# Reshaping a Minibinder for an Archaeal ArsC

The target, protein ArsC from Archaea: MKILFICKHNKFRSKVSESIFNQLNKNKKILAESAGLIGSDHPTPESVVNVLMEKGYDLKDRIARRVDSSKINNYDLLVIVADNVDPAFFKNSFNGEIIWWKITDCIDTDIPGIRKRVDEIEEKVKVLARGFN

The starting design, a 94-residue minibinder: QTKKELKKEFLKSFSKLVKQAKKVQKKIKKVSKNKPPPSTFDGYNDEEDELEIELFMLILQMHQAFYDFKQKMGDDEIPQSLYNIVKNALDSLN

The site had two parts. In one, a binder loop set Phe41 among target Phe12, Pro45, Val48 and Ile114, while the neighbouring Asp42 paired with target Arg13. In the other, the binder's second helix crossed a hydrophobic patch formed by target Leu37, Ile38, Ile72, Phe89 and Phe90, bordered by the positive charges of target Lys8 and Arg66.

All structures and outcomes described here were computed predictions, not measurements.

## 1. P38S and S39K

In the binder loop, Pro38 grazed target Asp108, and Ser39 formed a backbone-to-backbone hydrogen bond with it. Compared with the starting design, the pair of mutations was predicted to enhance affinity and was carried forward. Ser38 and Lys39 made the same contacts as their predecessors, leaving the gain unexplained.

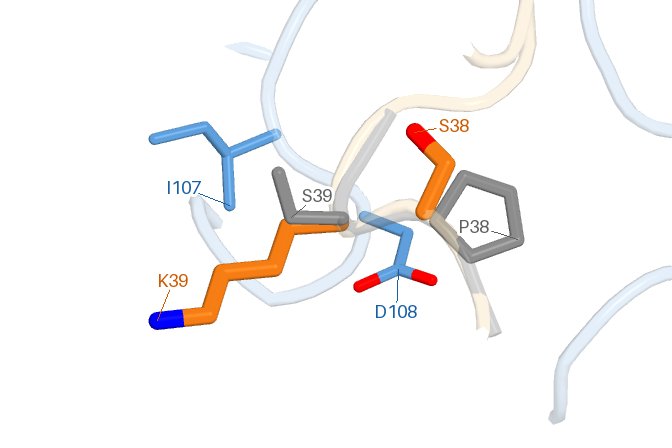
P38S and S39K are shown by target Ile107 and Asp108, with old side chains gray, new ones orange and target residues blue. Dashes in these pictures mark polar contacts in a single prediction; only those that persist from model to model count as bonds in the text.

## 2. F41Y and L60I

Binder Phe41 occupied the pocket around target Phe12, while binder Leu60, on the second helix, rested against target Ser69, Ile72, Phe90 and Ser93. The model indicated a much weaker interface, and neither mutation was kept. The binder could not be placed reliably. A hydroxyl in a largely nonpolar pocket or a β-branched residue in the helix might have been responsible.

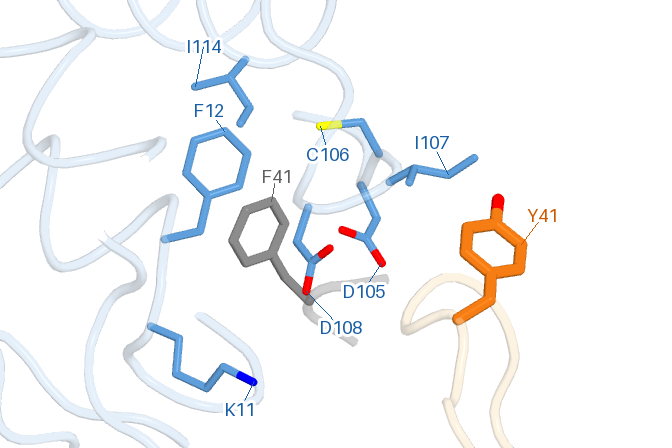
F41Y is overlaid on the earlier design's pose, near target Phe12, Cys106 and Ile114.

## 3. F56L and L90F

Binder Phe56, on the second helix, lay against target Leu37, Val67 and Phe90; binder Leu90, on the third, had no lasting target contact. In the prediction, the mutations seemed to enhance affinity, giving a new best design so far. Leu56 met target Leu37 and Phe89, while binder Leu60 lost touch with target Ser93. The smaller leucine may have fitted the patch better, though its effect was not separated from that of L90F.

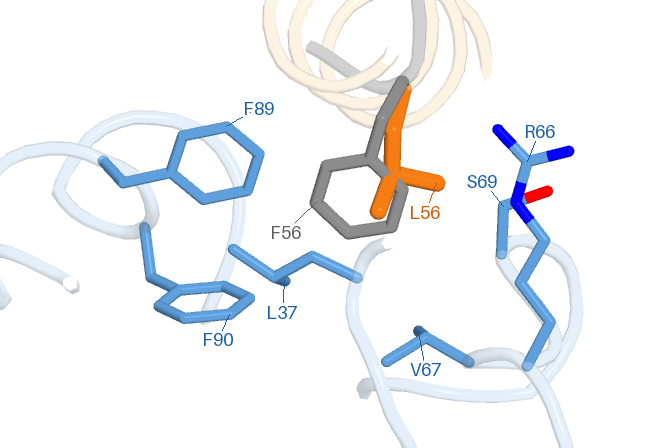
F56L is shown among target Leu37, Val67, Phe89 and Phe90.

## 4. E48Y and Y67R

On the binder's second helix, Glu48 made no persistent target contact and Tyr67 only brushed target Asn95. The predicted binding outlook was positive, and both mutations were retained. Arg67 lay along target Asn73 and hydrogen-bonded to the backbone of target Ser93, plausibly because its long side chain could carry a donor to this polar edge. The binder loop also traded some hydrogen bonds, with Phe41 gaining backbone links to target Lys11 and Cys106. Either mutation could have contributed.

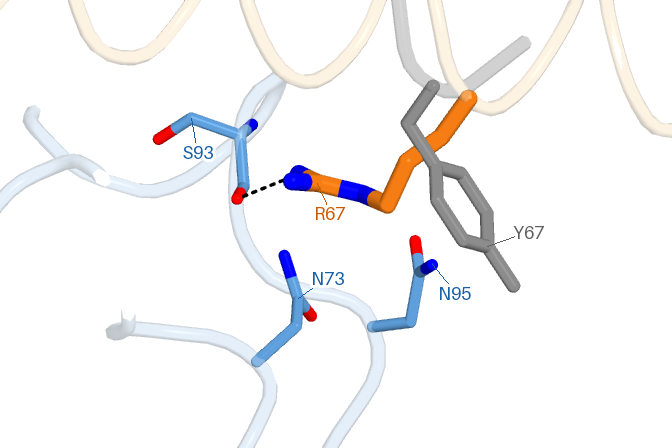
Y67R is shown beside target Asn73, Ser93 and Asn95.

## 5. H63A and I78V

Binder His63, on the second helix, rested on target Ser69 and Ser70; Ile78, in a binder loop, had no regular target partner. Compared with the best design so far, the pair was predicted to reduce affinity sharply and was dropped. Ala63 scarcely reached the serines, and Val78 remained unengaged. A methyl group probably could not cover the surface that the imidazole ring had.

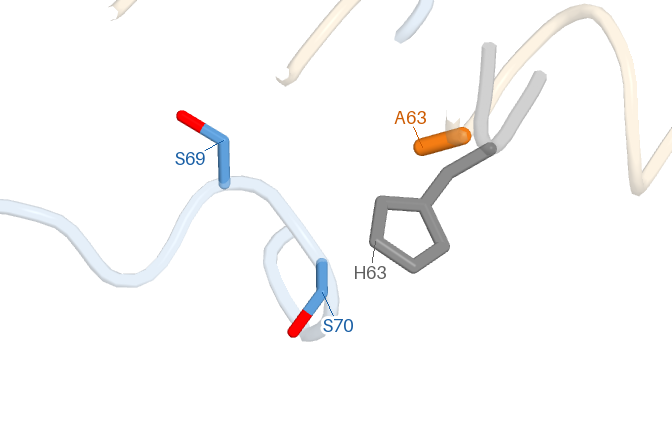
H63A is shown opposite target Ser69 and Ser70.

## 6. L6I and H63A

Binder Leu6, on the first helix, lay outside the interface, while His63 covered target Ser69 and Ser70. According to the model, the mutations greatly weakened the interface, and they were discarded. Ala63 again fell short of the serines. Similar losses with different companion mutations pointed to H63A as the likely cause.

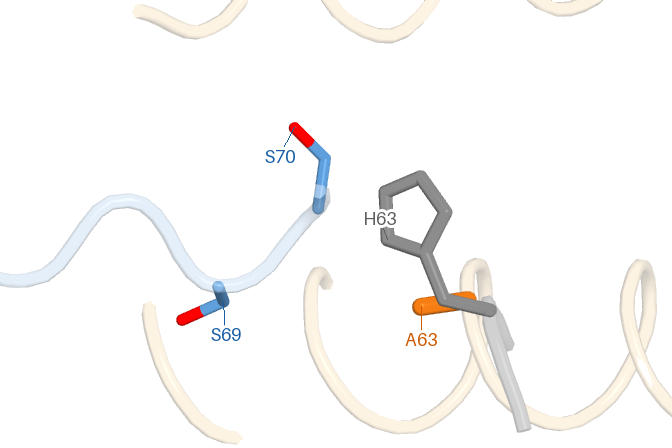
H63A is shown with target Ser69 and Ser70.

## 7. D42S and R67L

Binder Asp42 formed a salt bridge with target Arg13 and hydrogen bonds with target His9 and Asn84; binder Arg67 bonded to the backbone of target Ser93. The mutations seemed to diminish predicted affinity severely and were not kept. Ser42 disengaged, neighbouring loop contacts disappeared, and Leu67 merely skimmed target Asn73 and Asn95. Both positions lost polar interactions, so both may have mattered.

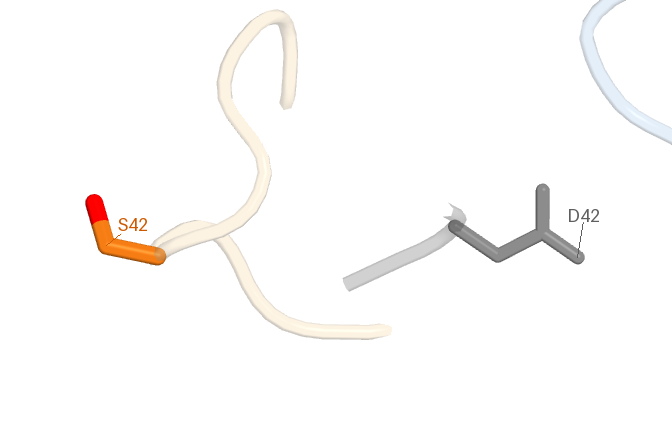
D42S is shown with the old binder overlaid on the new pose and no target residue close enough to draw.

## 8. F41W and H63N

Binder Phe41 sat against target Phe12, Pro45 and Val48, and binder His63 against target Ser69 and Ser70. The computed binding outlook was strongly negative, and the best design so far stood. No dependable arrangement of the complex emerged. Tryptophan may have been too bulky for the pocket, or asparagine too small to replace histidine.

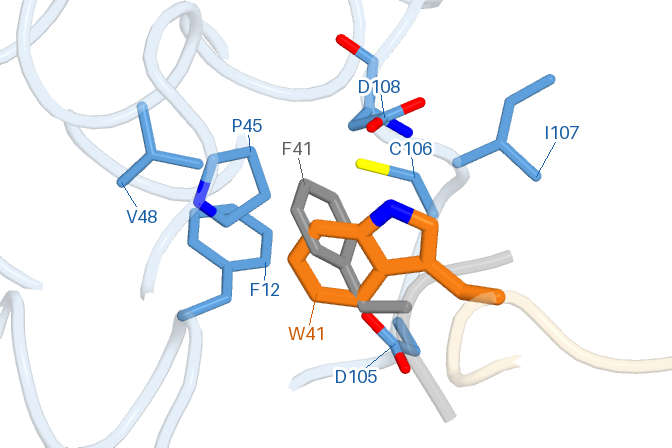
F41W is shown with target Phe12, Pro45, Val48 and Cys106.

## 9. D49H and L60I

Binder Asp49, on the second helix, formed a salt bridge with target Lys8 and touched target Ile38; binder Leu60 contacted target Ser69, Ile72, Phe89 and Phe90. Relative to the best design so far, the mutations were predicted to reduce affinity greatly and were rejected. The binding geometry was too uncertain to interpret, though lost charge pairing and altered side-chain branching were both plausible causes.

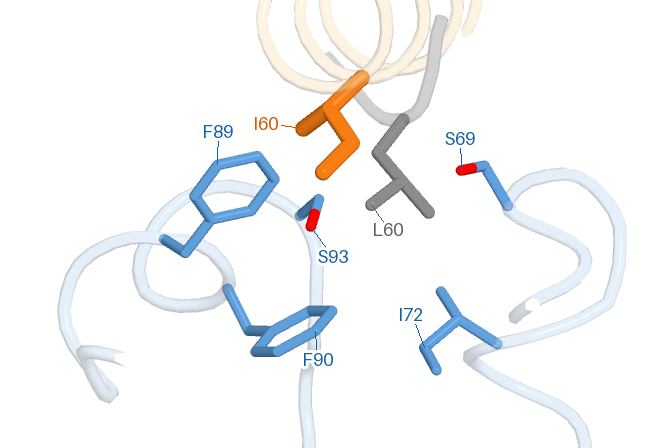
L60I is shown near target Ser69, Ile72, Phe89 and Phe90.

## 10. K39R and T40S

Binder Lys39 touched target Ile107 and bonded to the backbone of target Asp108; binder Thr40 leaned on target Cys106 and Ile107. The model indicated a weaker interface, so neither mutation stayed. Arg39 preserved the lysine's contacts and added a hydrogen bond to target Thr109, but Ser40 made only glancing contact. Losing the threonine methyl group may have outweighed the new bond.

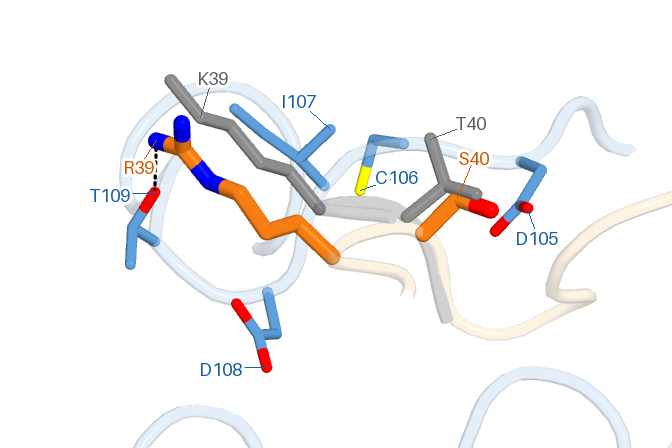
K39R and T40S are shown along the target stretch from Asp105 to Thr109.

## 11. D49N and L56R

Binder Asp49 paired with target Lys8, and binder Leu56 lay against target Leu37 and Phe89. The mutations appeared to diminish computed affinity steeply and were set aside. Neutral Asn49 still touched target Ile38 but lost the salt bridge. Arg56 contacted target Phe89 and Arg66, bringing like charges together. The design had probably exchanged an attraction for a repulsion.

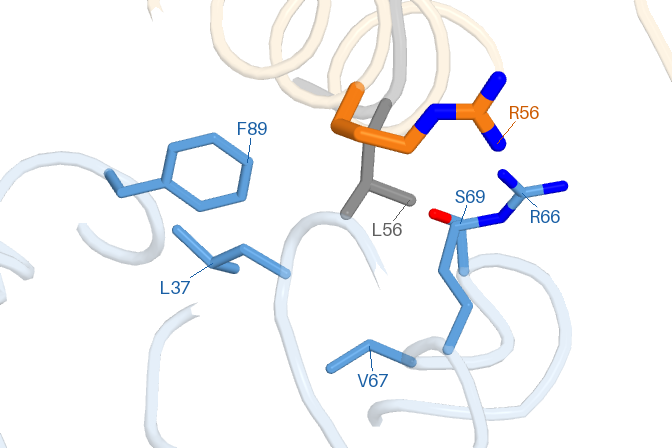
L56R is shown with target Leu37, Arg66 and Phe89.

## 12. D49M and L56F

These mutations replaced binder Asp49, the partner of target Lys8, and restored phenylalanine where binder Leu56 met target Leu37 and Phe89. The predicted outlook for binding was very poor, and neither was adopted. The model found no trustworthy placement. Since earlier designs had accommodated Phe56, the missing charge at position 49 was the stronger suspect.

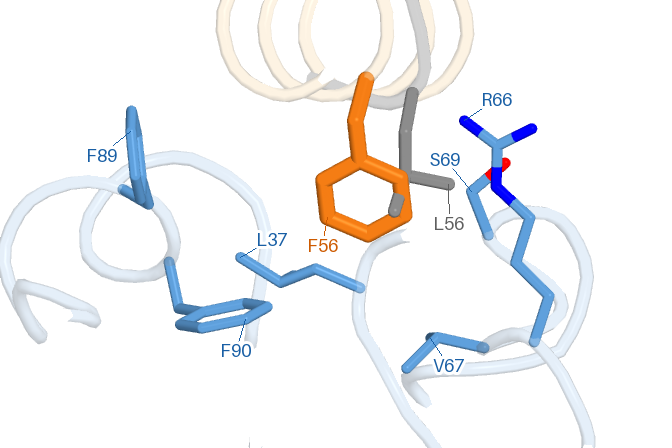
L56F is shown among target Leu37, Val67, Phe89 and Phe90.

## 13. L60F and Q61S

Binder Leu60 nestled against target Ser69, Ile72, Phe89 and Phe90, while the adjacent Gln61 grazed target Asn92 and Ser93. Against the best design so far, the pair was predicted to lower affinity greatly and was dropped. Phe60 kept the leucine's partners and added target Ser93, whereas Ser61 made no lasting contact. Elsewhere, binder Asn45 lost its hydrogen bond to target Lys8, suggesting that the larger ring may have shifted the binder.

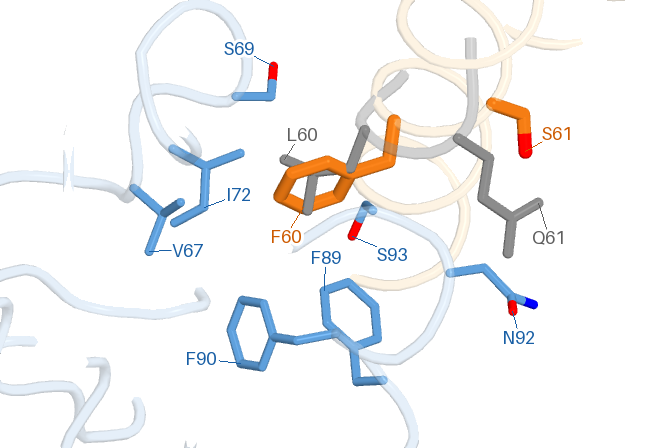
L60F and Q61S are shown by target Ile72, Phe89, Phe90, Asn92 and Ser93.

## 14. E52V and L56V

Binder Glu52 formed a salt bridge and a backbone hydrogen bond with target Arg66; one helical turn along, Leu56 touched target Leu37 and Phe89. The modelled interface weakened, and the mutations were not retained. Val52 contacted target Ile38 instead, and Val56 met only target Arg66. Valine could not supply the charge at one position and probably lacked the reach at the other.

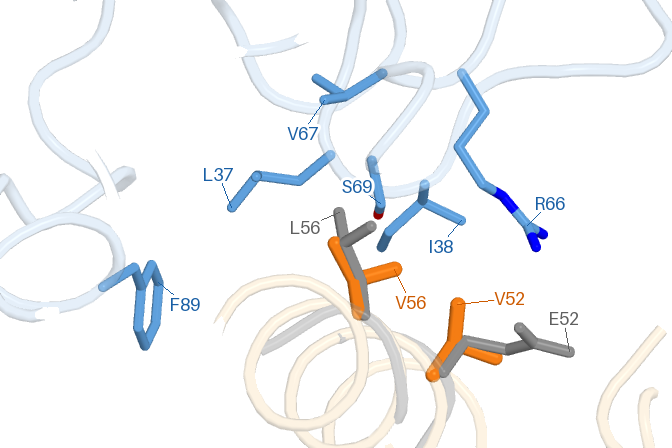
E52V and L56V are shown with target Leu37, Ile38, Arg66 and Phe89.

## 15. F41L and D49E

Binder Phe41 filled the pocket beside target Phe12, and binder Asp49 paired with target Lys8. The mutations seemed to diminish predicted affinity and were discarded. Leu41 made no stable contact, and nearby loop residues lost their hold on target Ile107 and Asp108. Glu49 still touched target Ile38 but exchanged the salt bridge for a hydrogen bond to target His9. Preserving hydrophobicity and charge was apparently insufficient when shape and length changed.

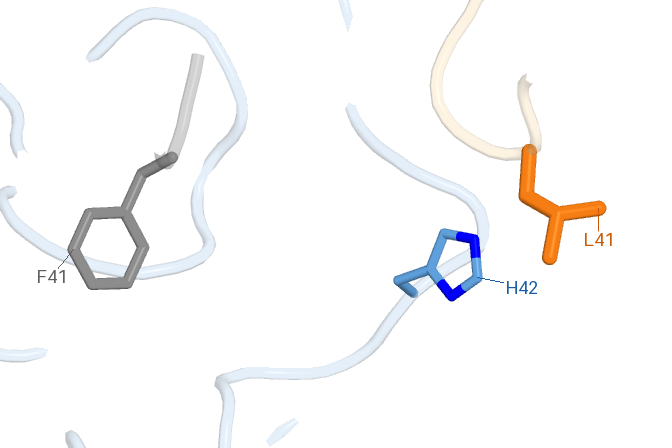
F41L is shown near target His42, with the old binder overlaid on the new pose.

## 16. L56N and I59L

On the binder's second helix, Leu56 contacted target Leu37 and Phe89, and Ile59 brushed target Ser69. The computed binding outlook was negative, leaving the best design so far unchanged. Asn56 hydrogen-bonded to the backbone of target Leu37 and touched target Arg66, while Leu59 stayed peripheral. The new bond probably did not repay the lost hydrophobic contact.

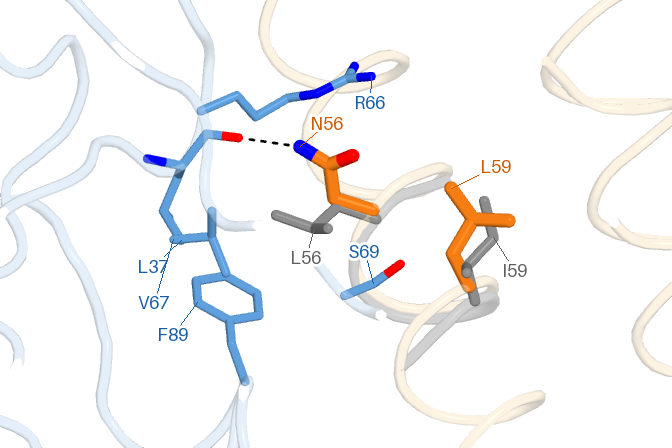
L56N and I59L are shown beside target Leu37, Arg66, Ser69 and Phe89.

## 17. F41Y and I59M

Binder Phe41 lay among target Phe12, Pro45, Val48 and Ile114, whereas binder Ile59 just reached target Ser69. Compared with the best design so far, the pair was predicted to reduce affinity and was not kept. Met59 remained marginal, but Tyr41 was out of the pocket, only skimming target Ile107, and adjacent loop contacts were lost. The pocket likely had no room or partner for the hydroxyl.

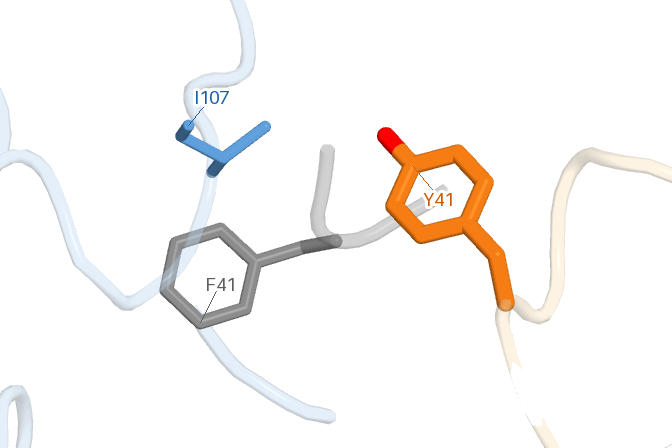
F41Y is shown near target Ile107, with the old binder overlaid on the new pose.

## 18. I53L and L60F

Binder Ile53, on the second helix, rested on target Leu37, Ile38 and Phe89, and binder Leu60 on target Ser69, Ile72, Phe89 and Phe90. The model reported a weaker interface, and both mutations were dropped. Leu53 kept the same partners, and Phe60 again added target Ser93. As in design 13, the bond from binder Asn45 to target Lys8 vanished, consistent with a bulky ring disturbing the fit.

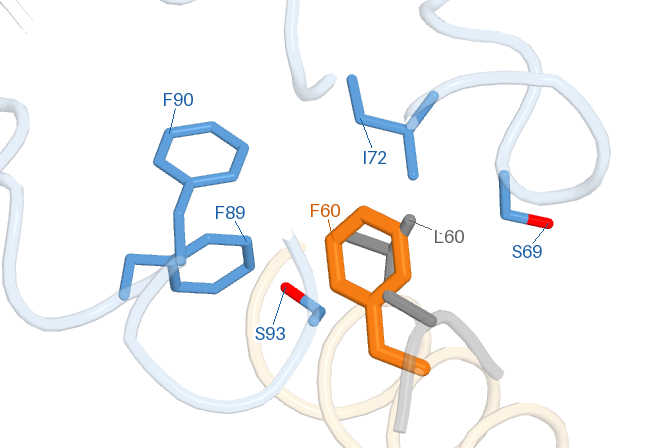
L60F is shown among target Ser69, Ile72, Phe89, Phe90 and Ser93.

## 19. F41S and E52Y

Binder Phe41 occupied the pocket at target Phe12, and binder Glu52 paired with target Arg66. The mutations appeared to diminish predicted affinity drastically and were rejected. No reliable complex was obtained. Serine would presumably leave the pocket empty, and tyrosine could not maintain the salt bridge.

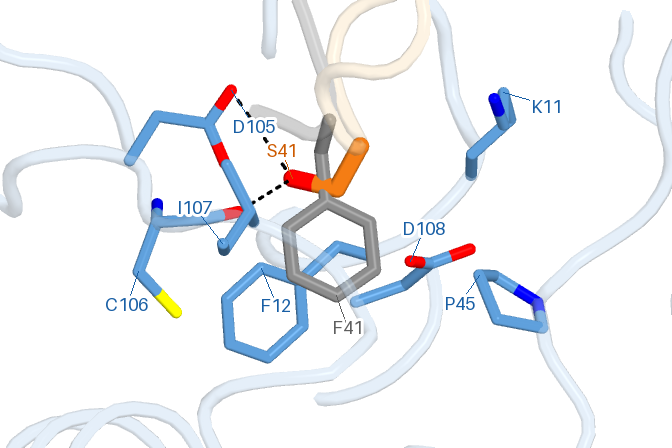
F41S is shown with target Phe12, Pro45 and Cys106.

## The resulting design

Design 4 was the best overall, carrying P38S, S39K, E48Y, F56L, Y67R and L90F. Its interface was modelled with confidence, and it was predicted to bind far better than the starting design.

Its sequence: QTKKELKKEFLKSFSKLVKQAKKVQKKIKKVSKNKPPSKTFDGYNDEYDELEIELLMLILQMHQAFRDFKQKMGDDEIPQSLYNIVKNAFDSLN

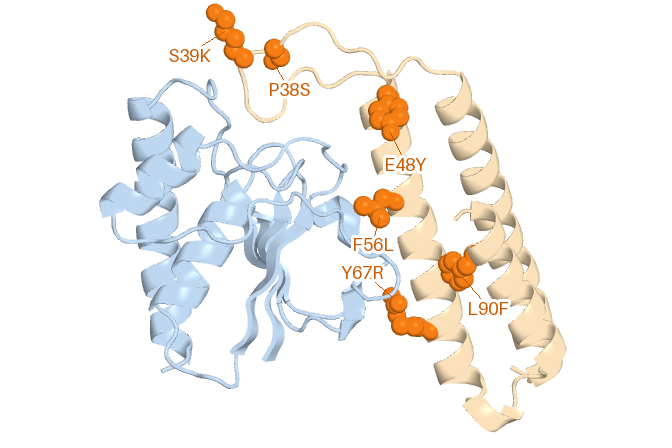
The whole final complex is shown with the target pale blue, the binder pale orange and side chains that differ from the start as orange spheres.

## What this target wants from a binder

In the binder loop, the predictions favoured phenylalanine at 41 for the pocket around target Phe12, flanked by Thr40 against target Cys106 and Ile107 and by Asp42 against target Arg13. Along the binder helix, they favoured the acids Asp49 and Glu52 opposite target Lys8 and Arg66, and medium-sized nonpolar side chains (Ile53, Leu56, Leu60 and the unvaried Met57) over the patch around target Phe89. At the polar end, binder His63 covered target Ser69 and Ser70, while binder Gln64 and Arg67 supplied hydrogen bonds to target Asn95 and Ser93.

Because mutations came in pairs, individual preferences remain inferences. With that caution, the predictions argued against resizing or hydroxylating binder Phe41, removing the acids at 42, 49 or 52, lengthening Asp49, and shrinking Thr40 or His63. They also disfavoured short, polar or positively charged side chains at binder position 56, and β-branched or aromatic ones at 60.